Student: What are the target and the starting binder, and how do they fit together?

The target, a glyoxalase from Bacillales: MNMIKGLLHAQITIPTGAEKEARAFYCDVLGLEEVSKPASLIDREGFWLKAGDRTLFVGVSDTEGRNAYLSYEVANIDDMRERLQSYGILLKECKAIPDYERFECFDPFGNILEFIMPISAFTYCS

The starting design, a 65-residue minibinder: NRFVELTPENAEKYSFQIKLIAKVALEQKGSKEKALEEIRKMLERFGFENVENYLEVFKKALEEL

Here is the predicted structure of the unmutated complex.
Amino acid sequence: MNMIKGLLHAQITIPTGAEKEARAFYCDVLGLEEVSKPASLIDREGFWLKAGDRTLFVGVSDTEGRNAYLSYEVANIDDMRERLQSYGILLKECKAIPDYERFECFDPFGNILEFIMPISAFTYCS
Amino acid sequence: NRFVELTPENAEKYSFQIKLIAKVALEQKGSKEKALEEIRKMLERFGFENVENYLEVFKKALEEL
């Protein structure tokens, strides 16, 4: 039995004045939908994105590091790779882990994004 | 693991990201020298093997701002 029911949302930070650049990356390049403030009524500067069934808070802070590492499960990792490459995003191809393919990139502020997908046994190629 | 090596020959392919990173770093740090140092720290944290080649590309992008 778990007293914790799950993660409610995740947070990354961006510097003051960088909201336009953050939207260019997270909304235009990644395709995440901006959503209104969640019911928590957190009164912090920034904006909220939908990532599947959860939300991501892009919060403004000049004192916190840009060192988030978040994993985004994708339905088709080859399509995600192609999309990011078409926007000219540098990718770091990572060693596969058991049952998953993955790669990383970074946002303009230094936060790391991992994109990860389960591997089918019939379609796996080294 | 495989890393994409950023070089002067392929920099145009990544111009969107290069310019966005350079613009953000310059706005955050207020000088091209401090922006380049911030970009160096970011690249080193990610573990790119050829940071100095990457830095030359970003230095050129900063000069155009």

Tutor: The structures and binding effects here all come from computation, not from experiment. The binder's N-terminal loop runs along target residues K92 to K95. Its first helix stretches from the target's G88, I89 and L90, past F106 and P108, to E21 and P15. Its second helix covers the target's F106, G110 and I112.

Student: What does mutating the binder with N1F/Q17D/M42L do? N1 hydrogen-bonds to the target's K95 backbone, Q17 to its L90 and F106 backbones, and M42 lies against its F106 and G110.

Tutor: Predicted binding is greatly reduced. F1 loses the hydrogen bond, the shorter D17 keeps only the one to L90, and L42 just grazes G110. Each loss could contribute.

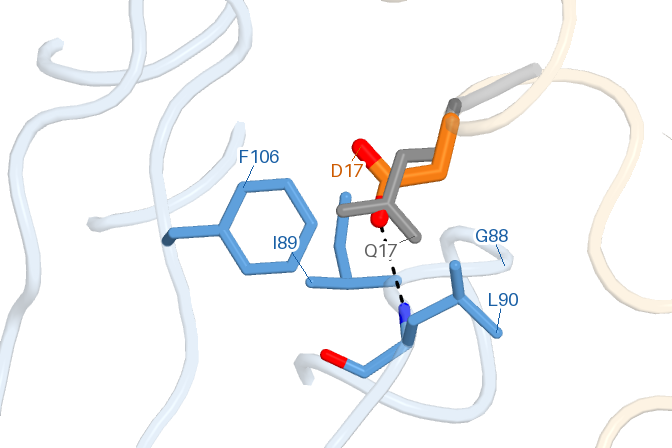
Q17D beside target G88, I89, L90 and F106, with the old side chain gray, the new one orange and target residues blue. Each close-up shows one of several predicted models, with close polar atoms joined by dashes; the text follows the consensus of the predictions, so the two can differ.

Student: And R2K/Y14F/I21Y? R2 pairs its backbone with target E93, Y14 covers target G88 to L90, and I21 meets target F106 and P108.

Tutor: This mutant underperforms in silico. Y21 spreads onto target F25, I89 and D107, but K2 leaves E93, F14 retains only G88, and binder Q17 loses its bond to F106. The bulky ring may gain contacts at its neighbors' expense.

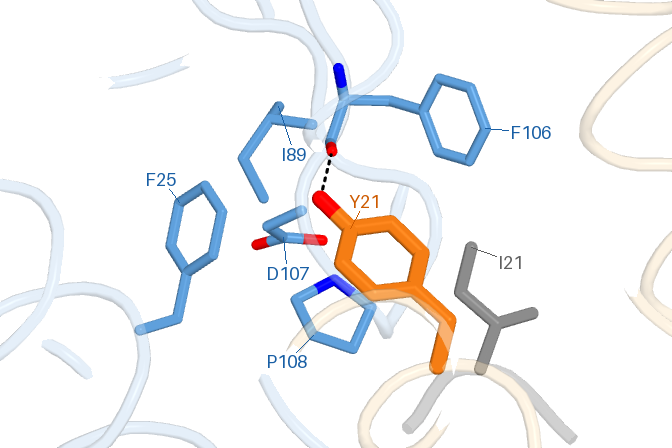
I21Y with target F25, I89, F106, D107 and P108.

Student: Binder L20 rests on the target's E21 and P108. What about L20W?

Tutor: It reduces predicted binding. W20 keeps both partners and adds target A24, F25 and V29, so the contacts don't explain the result. Tryptophan may be too large to sit comfortably.

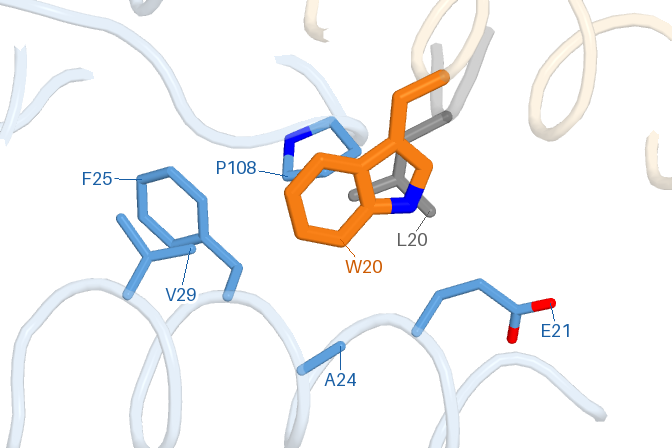
L20W with target E21, A24, F25, V29 and P108.

Student: How about F3Y/E27K? F3 touches target K92, and E27 sits near target E21, another negative charge.

Tutor: Predicted binding is improved, making this the running best. Y3 nestles against the target's L90, L91, K92 and F106. K27 takes over from binder K23 in salt-bridging E21, and hydrogen-bonds to the target's G17 backbone. Broader packing and the swap of repulsion for attraction could both help.

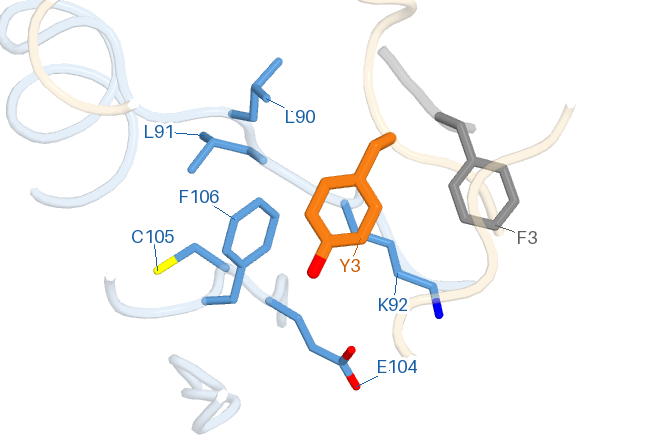
F3Y with target L90, L91, K92, E104, C105 and F106.

Student: What does Y14R do to that design, where the tyrosine lies across target G88, I89 and L90?

Tutor: It underperforms badly in silico. R14 finds no stable partner, binder Y3 slips off L90 and F106, and binder N1 loses its hydrogen bond. The ring probably steadies this end of the interface on a nonpolar patch that suits arginine poorly.

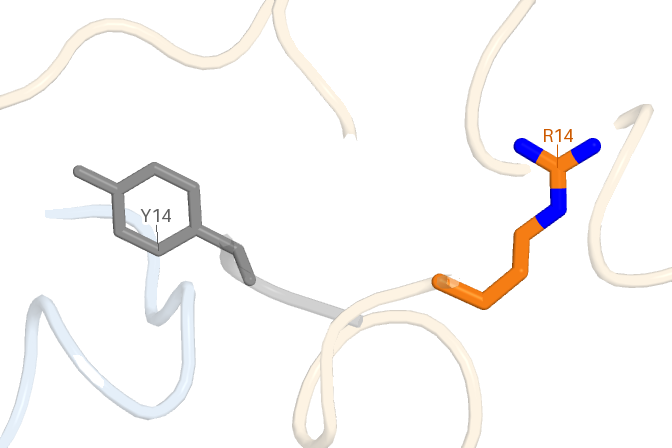
Y14R, with the old binder laid onto the new pose and no target residue near enough to draw.

Student: And R2D/Y14L/I21F? R2 now only brushes target L91 to E93, Y14 covers target G88 to L90, and I21 touches target F106 and P108.

Tutor: Predicted binding drops steeply. D2 moves to target Q85, L14 holds only L90, and F21 only P108. Binder N1 and Y3 lose the same contacts as with Y14R, which suggests, without proving, that removing the tyrosine is responsible.

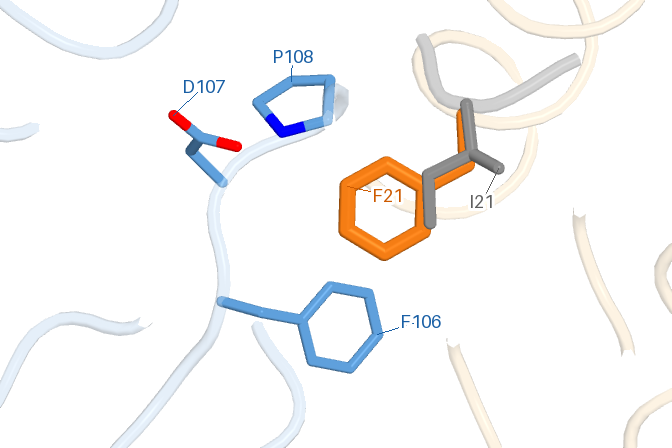
I21F with target F106, D107 and P108.

Student: Binder Q28 leans on target P15. What happens with Q28K?

Tutor: It outperforms the running best in silico and replaces it, carrying F3Y/E27K along. K28 still leans on P15, and binder L20 picks up target F25. That explains little, though a positive charge may suit the target's nearby glutamates.

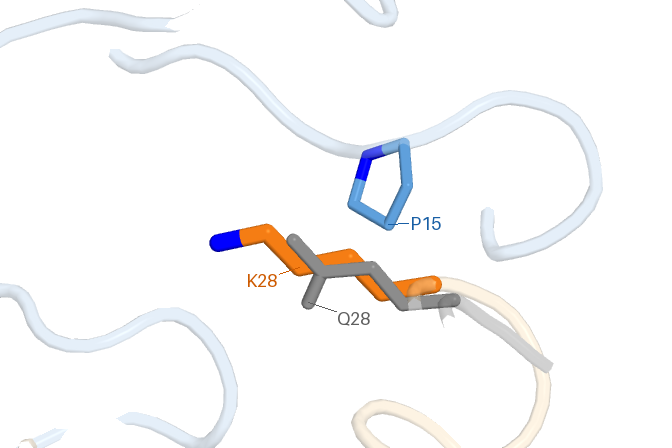
Q28K with target P15.

Student: What of F16Y/R45K/F46R? F16 touches the target's A24, V29 and I89, R45 its N67 and G110, and F46 its F106, G110 and I112.

Tutor: Predicted binding is reduced. Y16 hydrogen-bonds to the A24 backbone but leaves I89, and K45 loses its bond to G110. R46 keeps the old partners and bonds to N67 and G110. The new hydrogen bonds may not repay the cost of putting polar groups on nonpolar surfaces.

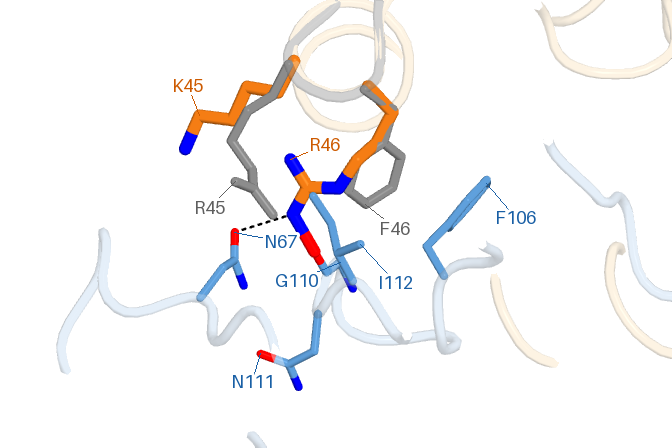
F46R and R45K with target N67, F106, G110, N111 and I112.

Student: Take R2L/L20I/I21T. R2 skims target L91 to E93, L20 touches target E21, F25 and P108, and I21 touches target F106 and P108.

Tutor: Predicted binding is about unchanged. L2 pairs its backbone with E93, I20 keeps E21 and P108, and T21 hardly reaches its partners. Binder L43 settles onto F106, so small gains may offset small losses.

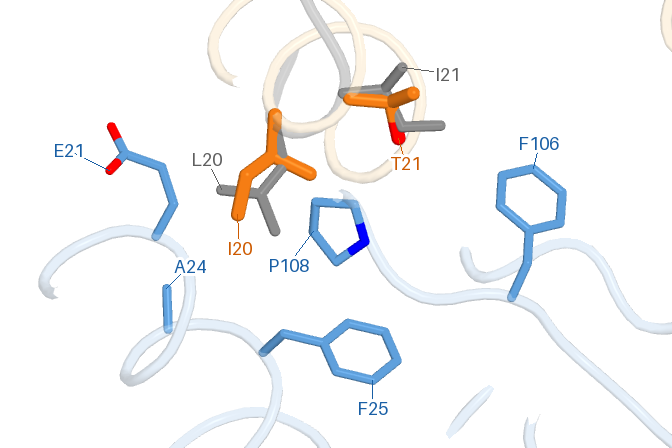
L20I and I21T with target E21, A24, F25, F106 and P108.

Student: And V4I/Q17I/L20R? V4 grazes target L90 and L91, Q17 bonds to the target's L90 and F106 backbones, and L20 meets target E21, F25 and P108.

Tutor: The mutant underperforms severely in silico, with no reliable placement on the target, so its contacts can't be read. Isoleucine cannot make glutamine's side-chain hydrogen bonds, and arginine brings charge to a largely nonpolar spot. Either might be the cause.

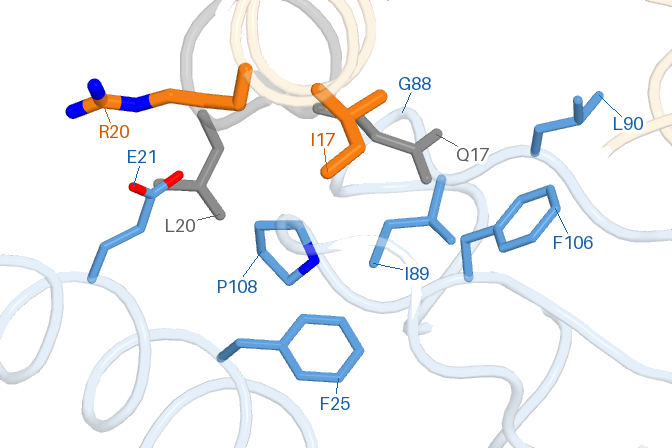
L20R and Q17I with target E21, F25, G88, I89, L90, F106 and P108.

Student: What about Y3F/K13M/I21V? Y3 sits against target L90 to K92 and F106, K13 brushes target G88, and I21 touches target F106 and P108.

Tutor: It roughly ties the running best in silico. F3 trades L90 for target C105, M13 remains peripheral, and V21 keeps P108. Binder K28 also forms a salt bridge with target E64. The hydroxyl at position 3 seems dispensable in this combination.

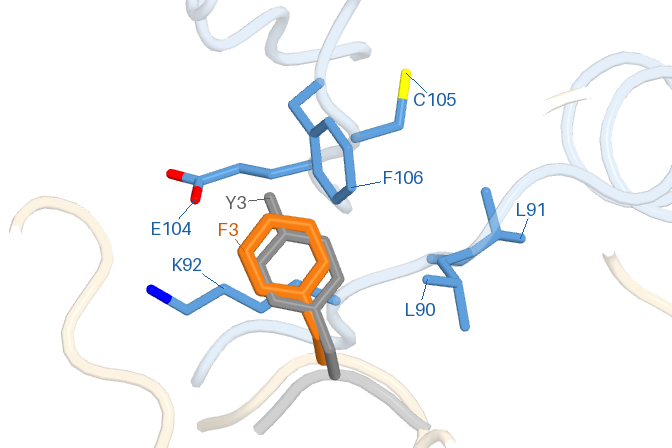
Y3F with target L90, L91, K92, E104, C105 and F106.

Student: R2E reverses the charge of a binder residue that lightly touches target L91 to E93. Does that matter?

Tutor: Predicted binding is essentially unchanged. E2 makes the same glancing contacts, so this side chain probably contributes little.

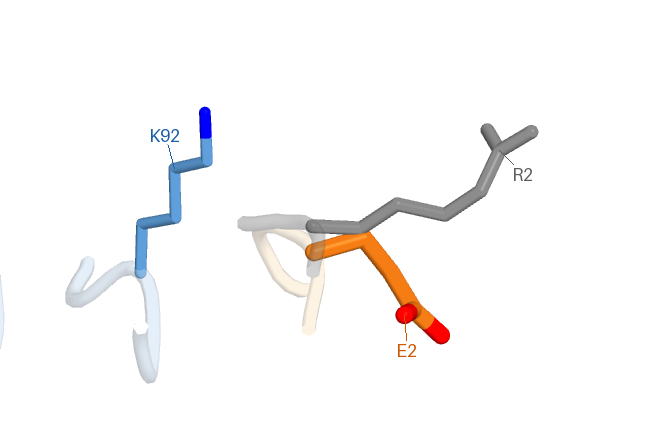
R2E with target K92.

Student: How does I21K/K23Y fare? I21 lies on target F106 and P108, and K23 on target E21.

Tutor: Predicted binding is sharply reduced, and the modelled complex is too uncertain to give contacts. Burying lysine against phenylalanine and proline is a plausible cause, but Y23 also removes a positive charge beside E21.

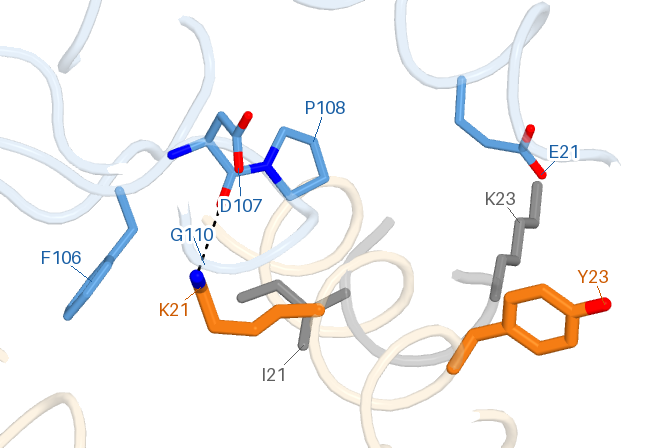
I21K and K23Y with target E21, F106, D107, P108 and G110.

Student: And F46L, where the binder's ring covers target F106, G110 and I112?

Tutor: The mutant performs about the same in silico and isn't kept. L46 gives up G110 but holds F106 and I112, suggesting that a smaller hydrophobic side chain suffices.

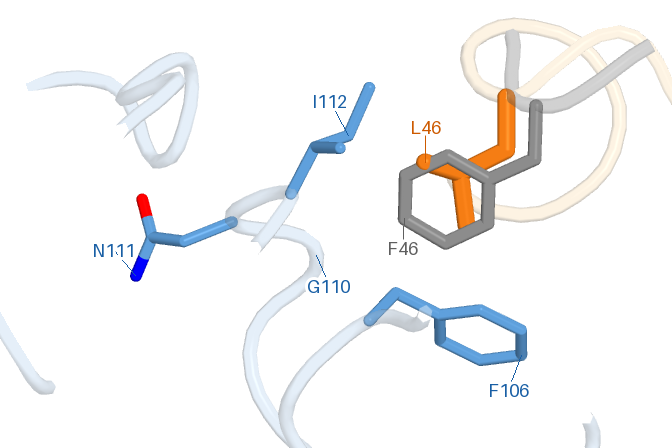
F46L with target F106, G110, N111 and I112.

Student: What about N1E/V24M/K27E? N1 bonds to the target's K95 backbone, V24 touches its P15, E21, P108 and F109, and K27 engages its G17 and E21.

Tutor: Predicted binding falls far below the running best. Neither E1 nor E27 keeps a lasting contact, and M24 loses P15 and P108. Restoring a negative charge near E21 probably hurts, though it isn't separated from the other mutations.

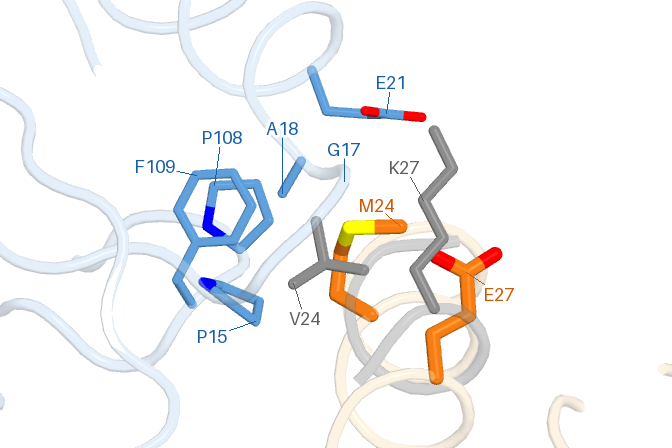
V24M and K27E with target P15, G17, A18, E21, P108 and F109.

Student: Then N1H alone, replacing the binder residue that hydrogen-bonds to the target's K95 backbone?

Tutor: It leaves predicted binding much as it was. H1 rests against K95 without the hydrogen bond, so that bond appears replaceable.

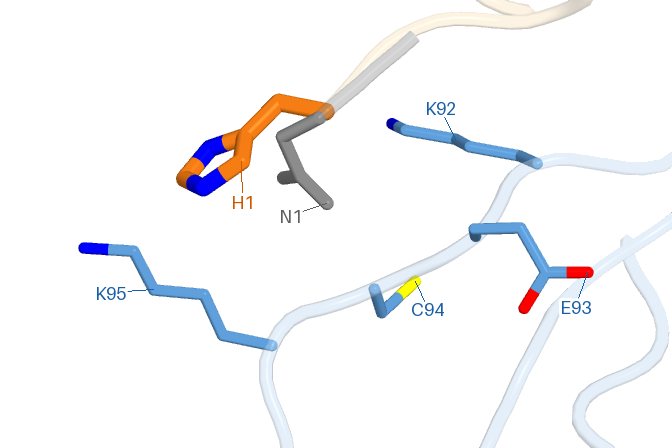
N1H with target K92, E93, C94 and K95.

Student: And K13R/L43F/F46L? K13 skims target G88, L43 has no persistent partner, and F46 covers target F106, G110 and I112.

Tutor: Predicted binding is improved, and this becomes the running best. F43 reaches F106, which binder I21 now leaves, while L46 holds F106 and I112. R13 still only skims G88. Since F46L alone was neutral, the new ring at 43 is the likeliest contributor, perhaps using room the leucine frees, but no mutant isolates it.

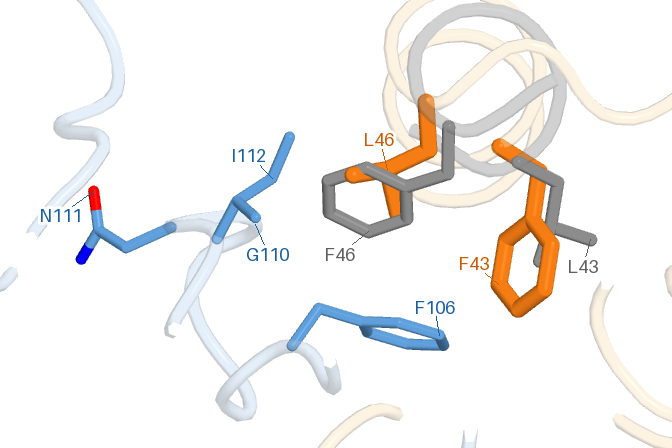
F46L and L43F with target F106, G110, N111 and I112.

Student: What does R13Y/Q17K/I21V do from there? R13 grazes target G88, Q17 bonds to the target's L90 and F106 backbones, and I21 touches target P108.

Tutor: It underperforms by a wide margin in silico, with no dependable binding position. Valine at 21 was tolerated in another combination and position 13 is peripheral, so suspicion falls on Q17K. Lysine cannot both donate and accept side-chain hydrogen bonds as glutamine does.

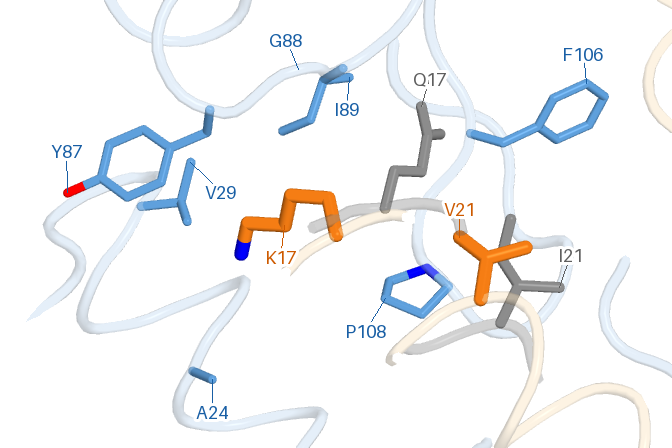
Q17K and I21V with target A24, V29, Y87, G88, I89, F106 and P108.

Student: Which design is best overall?

Tutor: The one carrying F3Y/K13R/E27K/Q28K/L43F/F46L. Its predicted binding is greatly improved over the start, and its interface is modelled with confidence.

Its sequence: NRYVELTPENAERYSFQIKLIAKVALKKKGSKEKALEEIRKMFERLGFENVENYLEVFKKALEEL

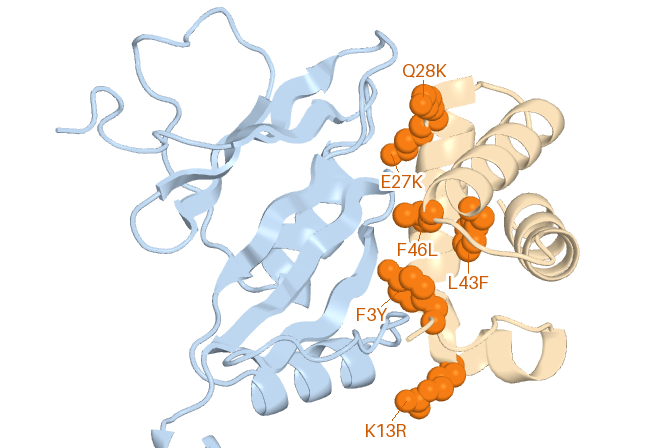
The whole final complex, with the target pale blue, the binder pale orange and side chains that differ from the start as orange spheres.

Student: So what does this target want from a binder?

Tutor: The predictions favor hydrophobic cover around the target's F106 and I112, from an aromatic ring at binder position 3, phenylalanine at 43 and 48, and leucine or phenylalanine at 46. They favor Y14 across the target's G88 to L90, F16 against its V29 and I89, and Q17 bonding to its L90 and F106 backbones. Every mutant replacing Q17 fared far worse, although each carried other mutations.

Near the target's P108 and F109, they favor modest, uncharged side chains at binder positions 20, 21 and 24. Lysines at 27 and 28 suit the target's E21 and E64, while binder positions 1, 2 and 13 allow some variety.

They argue against tryptophan at 20 and arginine at 14, each tested alone. Less directly, they disfavor large rings at 21, charges at 17, 20, 21 or 46, and an acid at 27 facing the target's E21.